Mutations in a minibinder designed against a Thioalkalivibrio antitoxin

The target was the antitoxin of a type II RES/Xre toxin-antitoxin system from an unclassified Thioalkalivibrio.

Target sequence: MTTTTENATPNRPDQARTFRFDTQQARKRVTVYGLVAKMIGIETKARPIQGKDGPYAHIIETVRLGLPARSLEQIGQSYGIPRVTLVHLAGVSETTYKRRLSKNERLDPEASDRAYRVARIAALAETIFEDHGKAKRWMNTYNRVLEEVPINLLDTEAGTELVETVLHRIDHGVFS

Starting binder sequence: MSQRELVDRYTRRMEALNQLVQALMAAARSSGLPPSERERLYDRIYATGRRAWERLEEELIREINQ

Modelled complex:
């Protein structure tokens, strides 16, 4: 009696009928956005919702303009990231970084995109742990699953994806 | 208003939208409509709900950036 029913595509129409938006995931997404916006120093007021990049256009515009070097320095201070590590993660020389800090200048777009990556992961960790100190400690402590200190993996997109994956496992109750 | 307060308000509005969409889906399920008409009604409820969901998020992001 089950064979005829099993040939149907069983859940796609039924999923539409029982649709429920994931409010908690949406809450976390916008919380991460708010933390990132604060960290990267949004310099232009959010104006165009009609921008071609959608509702997150402010982040894209800020990265393209260049993040203030001061913003990256503040991220480092907030999460206990040594300057030598910060400049490595951003792909900028220490000499250039110090000059831009002293002159209150912006990072170039490539360094800004890499700095945004750091900001995004820090914001995600803080949102998941609901505790700044726990997020800071986690990012700076050897992680057995990653086989590395999480912050050190943020120098590549692949490493960043691994860190993000582990954070989502923690969020969904798959610890260690 | 703080970001936490904005996010809390947004979350409550999203939960209210979910309750409305679920109520409409339940009404469609018990409507007695022919199956093809009922499926089209589900699609319309979902599409409308999705657009409202996206609008709520856009409004919140705009407020955070102010």

Nothing was measured experimentally; all structures and binding effects were predicted by computation.

In the first trial, swapping in tyrosine for the binder's Trp53 and alanine for Asn65, both on helix 2, left predicted binding about the same. Tyrosine kept the packing against target Phe21, Thr23 and Ala26 and added hydrogen bonds to the backbone of Asp22 and Thr23. Alanine gave up hydrogen bonds to target Tyr33 and His58, so gains and losses may have cancelled. The starting sequence remained the working design.

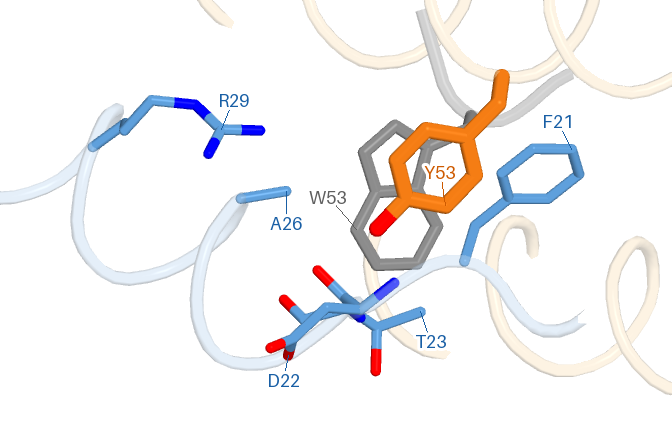
Tyrosine (orange) in place of Trp53 (gray), with target residues including Phe21, Asp22, Thr23 and Ala26 in blue. The close-ups each come from a single predicted structure, whose polar contacts are dashed; the text follows the consensus of the predictions, so the two can differ.

Trial 2 put phenylalanine in place of Tyr10, asparagine in place of Met25, alanine in place of Gly49 and lysine in place of Glu58. The modeled complex suggested tighter binding, and this became the working design. Phe10 kept tyrosine's contacts with target Ala26 and Val30, while positions 25 and 58 stayed peripheral. Ala49 rested against target Phe21, which glycine had only grazed, and binder Met14 and Leu17 joined it there, although Arg50 lost touch. Better burial of that ring was a plausible cause, but no mutation was tested alone.

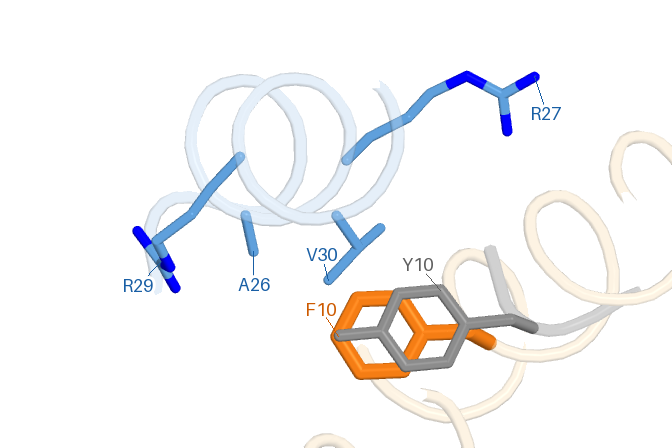
Phenylalanine in place of Tyr10, beside target Ala26, Arg27, Arg29 and Val30.

With valine in place of Asn25 and threonine in place of Ile64 in trial 3, predicted binding went down sharply. No reliable docking arrangement emerged, so only the old contacts offered clues. Asn25 had merely brushed the target, whereas Ile64 had lain against target Tyr33, a ring that a smaller, more polar threonine might cover poorly.

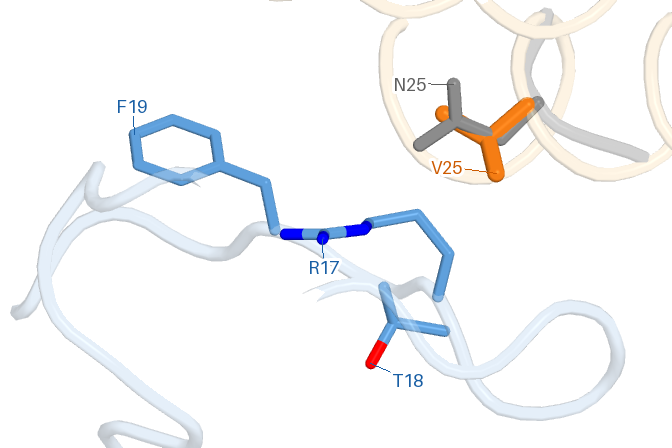
Valine in place of Asn25, overlaid on the earlier pose near target Arg17, Thr18 and Phe19.

In trial 4, the predicted affinity conferred by glutamine in place of binder Arg29 and valine in place of Ala49 trailed that of the working design. Glutamine gained a hydrogen bond to the backbone of target Asp14. Valine still touched target Phe21, but binder Leu17 no longer did, suggesting that the branched side chain crowded the ring's surroundings.

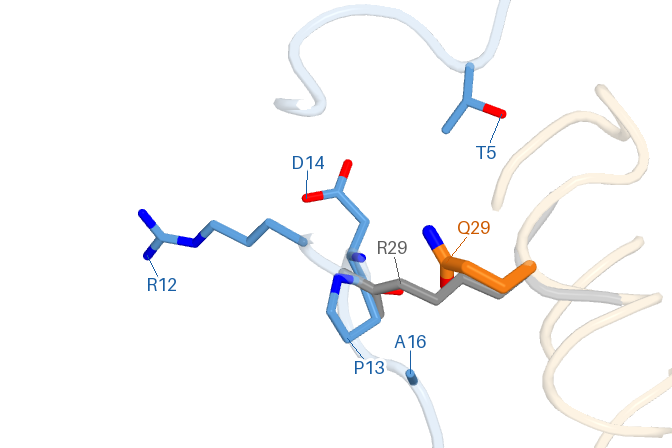
Glutamine in place of binder Arg29 near target Arg12, Pro13 and Asp14, with the old binder overlaid on the new pose.

Trial 5 put methionine in place of Ala49, and here the single mutation lowered predicted binding. Methionine reached target Phe21, but the binder shifted, and its Met14 and Leu17 both came off that ring. Together with the valine result, this implied that position 49 had room for little more than a methyl group.

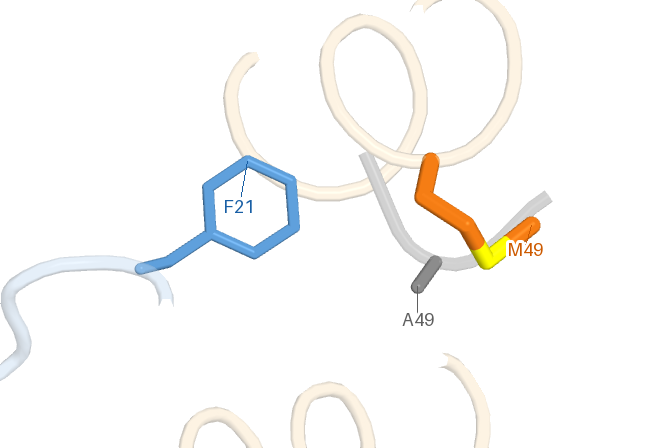
Methionine in place of Ala49, beside target Phe21.

In trial 6, the variant with aspartate in place of Asn18 on helix 1 was predicted to perform far worse than the working design. Aspartate kept the hydrogen bond to the backbone of target Phe21 and even formed a salt bridge with target Arg20, though binder Met14 lost contact with Phe21. These contacts did not explain so large a drop. One possibility was the cost of stripping water from a charge in a site suited to a neutral amide.

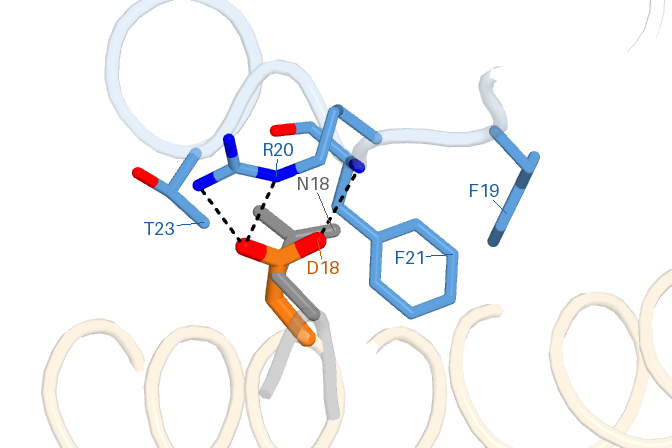
Aspartate in place of Asn18, with target Phe19, Arg20, Phe21 and Thr23.

Swapping in glutamine for Leu17 and glycine for Arg38 in trial 7 left a binder predicted to be weaker. Glutamine lost leucine's contact with target Phe21, the binder shifted, and its Met14 also left the ring. Position 38 made no lasting target contact either way, but glycine could have destabilized helix 2, so either mutation might have contributed.

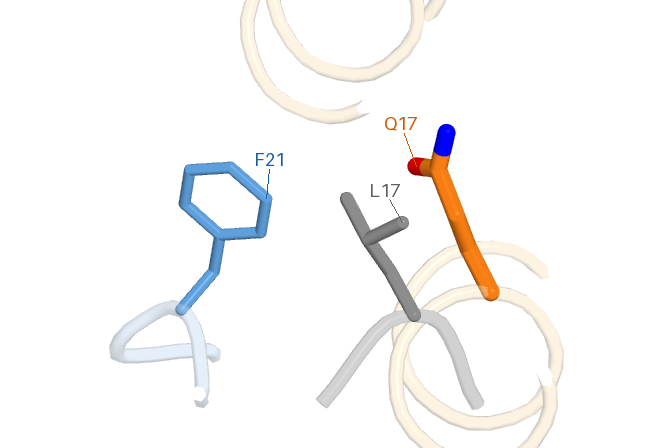
Glutamine in place of Leu17, near target Phe21.

Trial 8 combined lysine in place of Leu17, valine in place of Arg38, glutamine in place of Arg50 and aspartate in place of Glu57. Modeling suggested much looser binding and could not place the binder with confidence. Lysine put a charge where leucine had covered target Phe21, and aspartate may have been too short to keep glutamate's salt bridge with target Arg29, but the effects could not be separated.

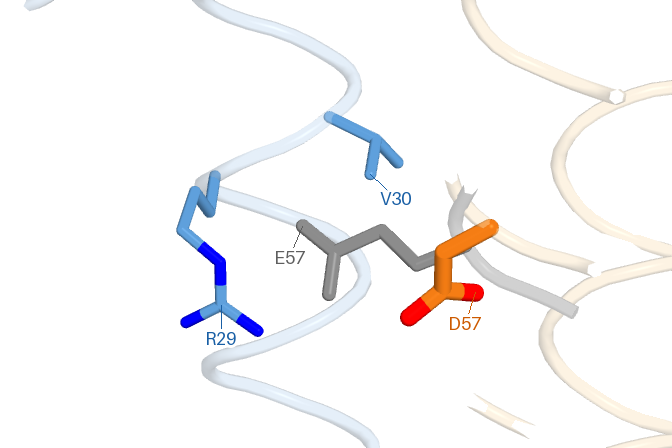
Aspartate in place of Glu57, overlaid on the earlier pose beside target Arg29 and Val30.

When trial 9 put glutamine in place of Met14, computed binding went down steeply, leaving no dependable model of the complex. Methionine had packed against target Phe21 and Thr23. Since glutamine is similar in length but polar, this helix 1 position appeared to need a hydrophobic side chain.

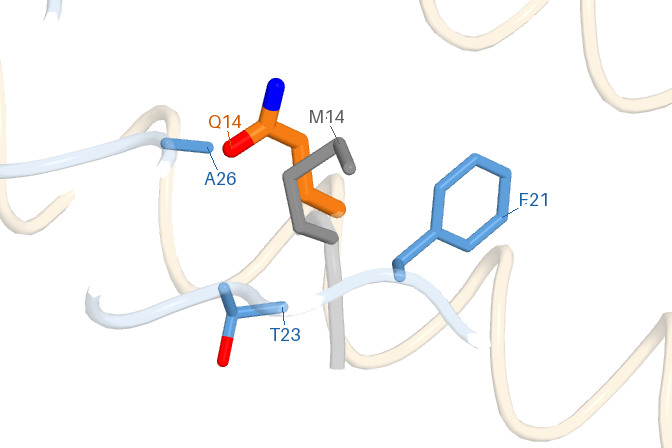
Glutamine in place of Met14, with target Phe21, Thr23 and Ala26.

In trial 10, the predicted affinity conferred by glutamate in place of Tyr46 exceeded that of the working design, and the mutation was carried forward. Both side chains lay against target Phe19 from helix 2, and binder Arg50 now did too. Removing the bulky tyrosine may have let the arginine approach, and a negative charge may have suited nearby target Arg17, although Glu46 made no salt bridge to it.

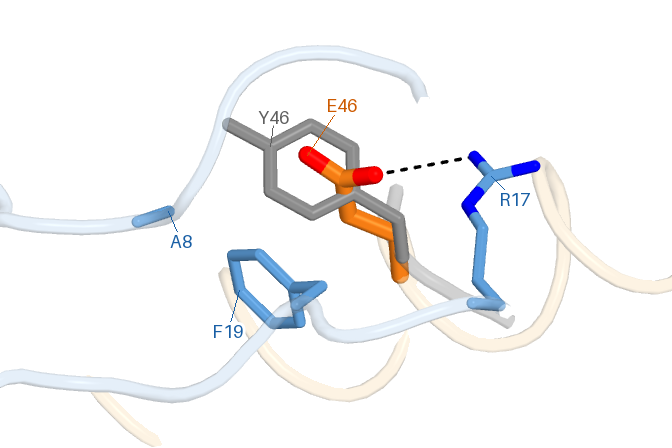
Glutamate in place of Tyr46, with target Ala8, Arg17 and Phe19.

In trial 11, lysine in place of Glu15 kept predicted binding about steady and was not retained. Both residues leaned on target Thr23, so that contact seemed indifferent to the sign of the charge.

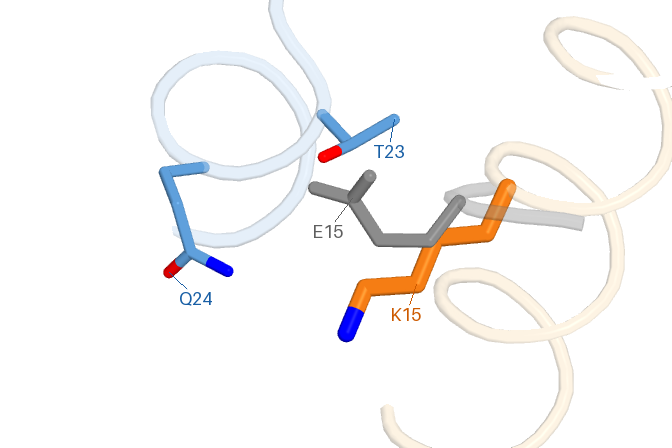
Lysine in place of Glu15, beside target Thr23 and Gln24.

Trial 12 put asparagine in place of Glu15, phenylalanine in place of Leu17, and aspartate in place of both Asn25 and Glu57. The variant performed far worse than the working design in the prediction, and its placement was uncertain. The old residues had touched target Thr23, Phe21, Arg17 and Arg29, respectively. As in trial 8, Leu17 and Glu57 changed together, making both suspects without isolating either.

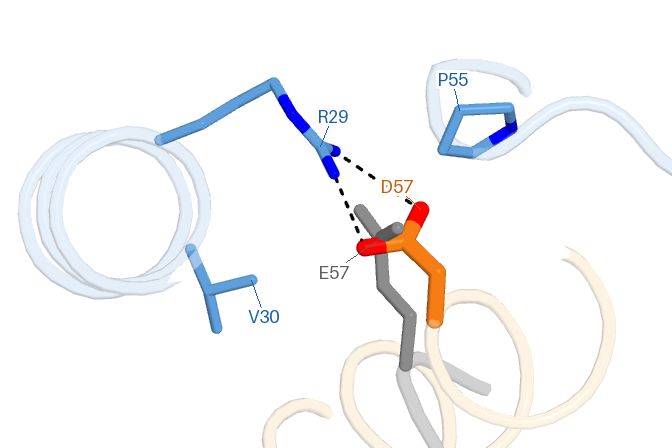
Aspartate in place of Glu57, with target Arg29, Val30 and Pro55.

Swapping in glutamate for Gln3, methionine for both Leu17 and Tyr42, and glycine for Ala49 in trial 13 left a much weaker predicted binder, with no trustworthy bound structure. Gln3 had contacted target Gly34, and Tyr42 target Arg17. Leu17 and Ala49 had both met target Phe21, so disturbed packing there was one possible cause.

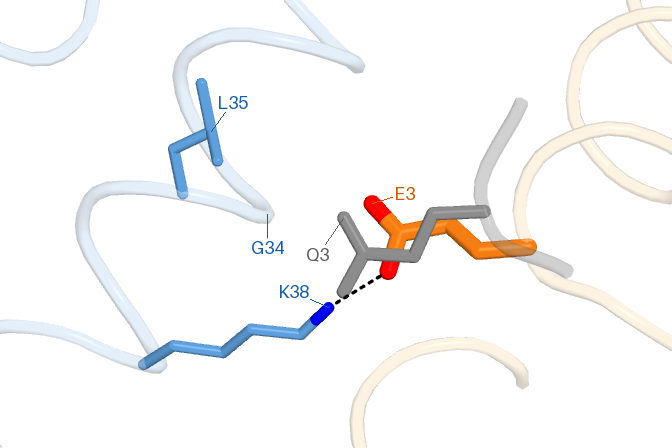
Glutamate in place of Gln3, near target Gly34, Leu35 and Lys38.

For trial 14, the modeled complex suggested that valine in place of Met14, with phenylalanine in place of Trp53, tightened binding, and both entered the working design. Valine kept contact with target Thr23 but not Phe21, while phenylalanine preserved tryptophan's packing on target Phe21 and Ala26. Binder Asn18 regained a hydrogen bond to target Thr23, lost in trial 2, and Glu57 came off target Val30. The smaller hydrophobic pair may have allowed a closer fit around the threonine.

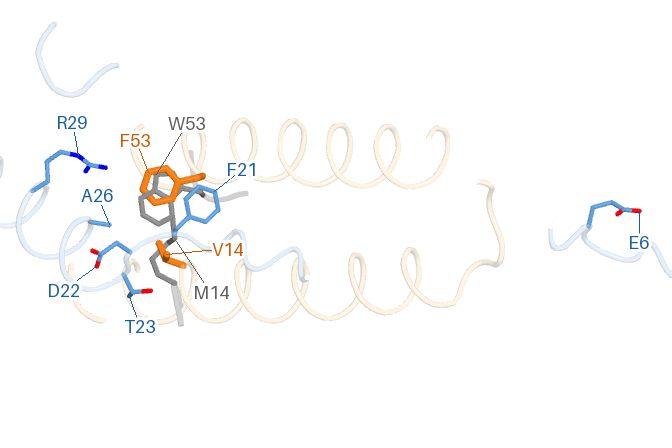
Phenylalanine in place of Trp53 and valine in place of Met14, with target Phe21, Thr23 and Ala26.

With glutamine in place of Pro35 and lysine in place of Arg50 in trial 15, predicted binding stayed roughly put, and neither was kept. Lysine reproduced arginine's packing on target Phe19 and Phe21. Glutamine added a hydrogen bond to the backbone of target Asn11, perhaps too exposed to water to matter.

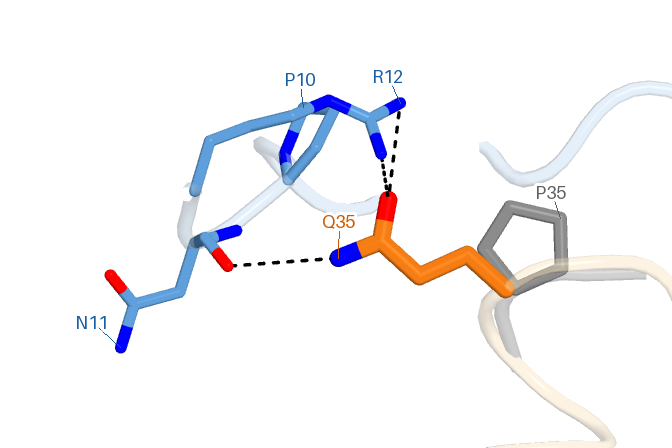
Glutamine in place of Pro35 near target Pro10, Asn11 and Arg12, with the old binder overlaid on the new pose.

The best design came from trial 14 and was predicted to bind far better than the start, with a confidently modeled interface. It carried Phe10, Val14, Asn25, Glu46, Ala49, Phe53 and Lys58 as its mutations.

Final binder sequence: MSQRELVDRFTRRVEALNQLVQALNAAARSSGLPPSERERLYDRIEATARRAFERLEKELIREINQ

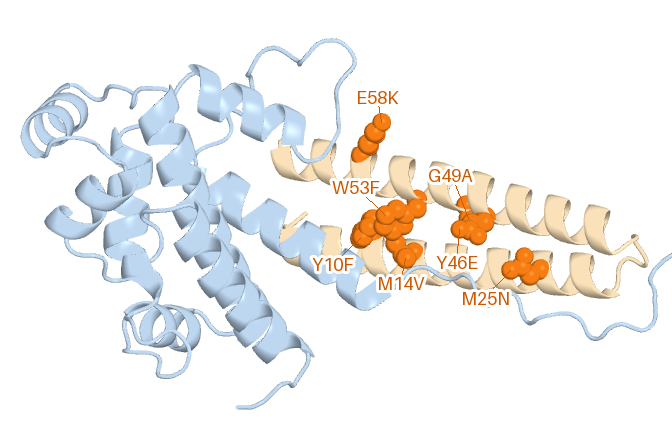
The final complex, with the target pale blue, the binder pale orange and the side chains that differ from the start as orange spheres.

The predictions favored a close hydrophobic fit around target Phe21, Thr23 and Ala26: leucine at binder position 17, alanine at 49, an aromatic ring at 53 and a nonpolar residue at 14, with neutral Asn18 supplying hydrogen bonds. Beside target Phe19, they preferred glutamate to tyrosine at 46. Binder Val7, Phe10, Leu60, Ile61 and Ile64 covered the target helix around Val30 and Tyr33. Acidic binder residues met the target's arginines, Asp8 pairing with Arg27, Glu39 and Asp43 with Arg17, and Glu57 with Arg29, though none of these bridges was tested alone.

The predictions argued against bulk at 49, a polar residue at 14 and aspartate at 18. Replacing Leu17 or Ile64, or shortening Glu57, also looked unfavorable, but only alongside other mutations. Extra hydrogen bonds or salt bridges did not make up for disturbed packing around target Phe21 in the variants predicted to bind more weakly.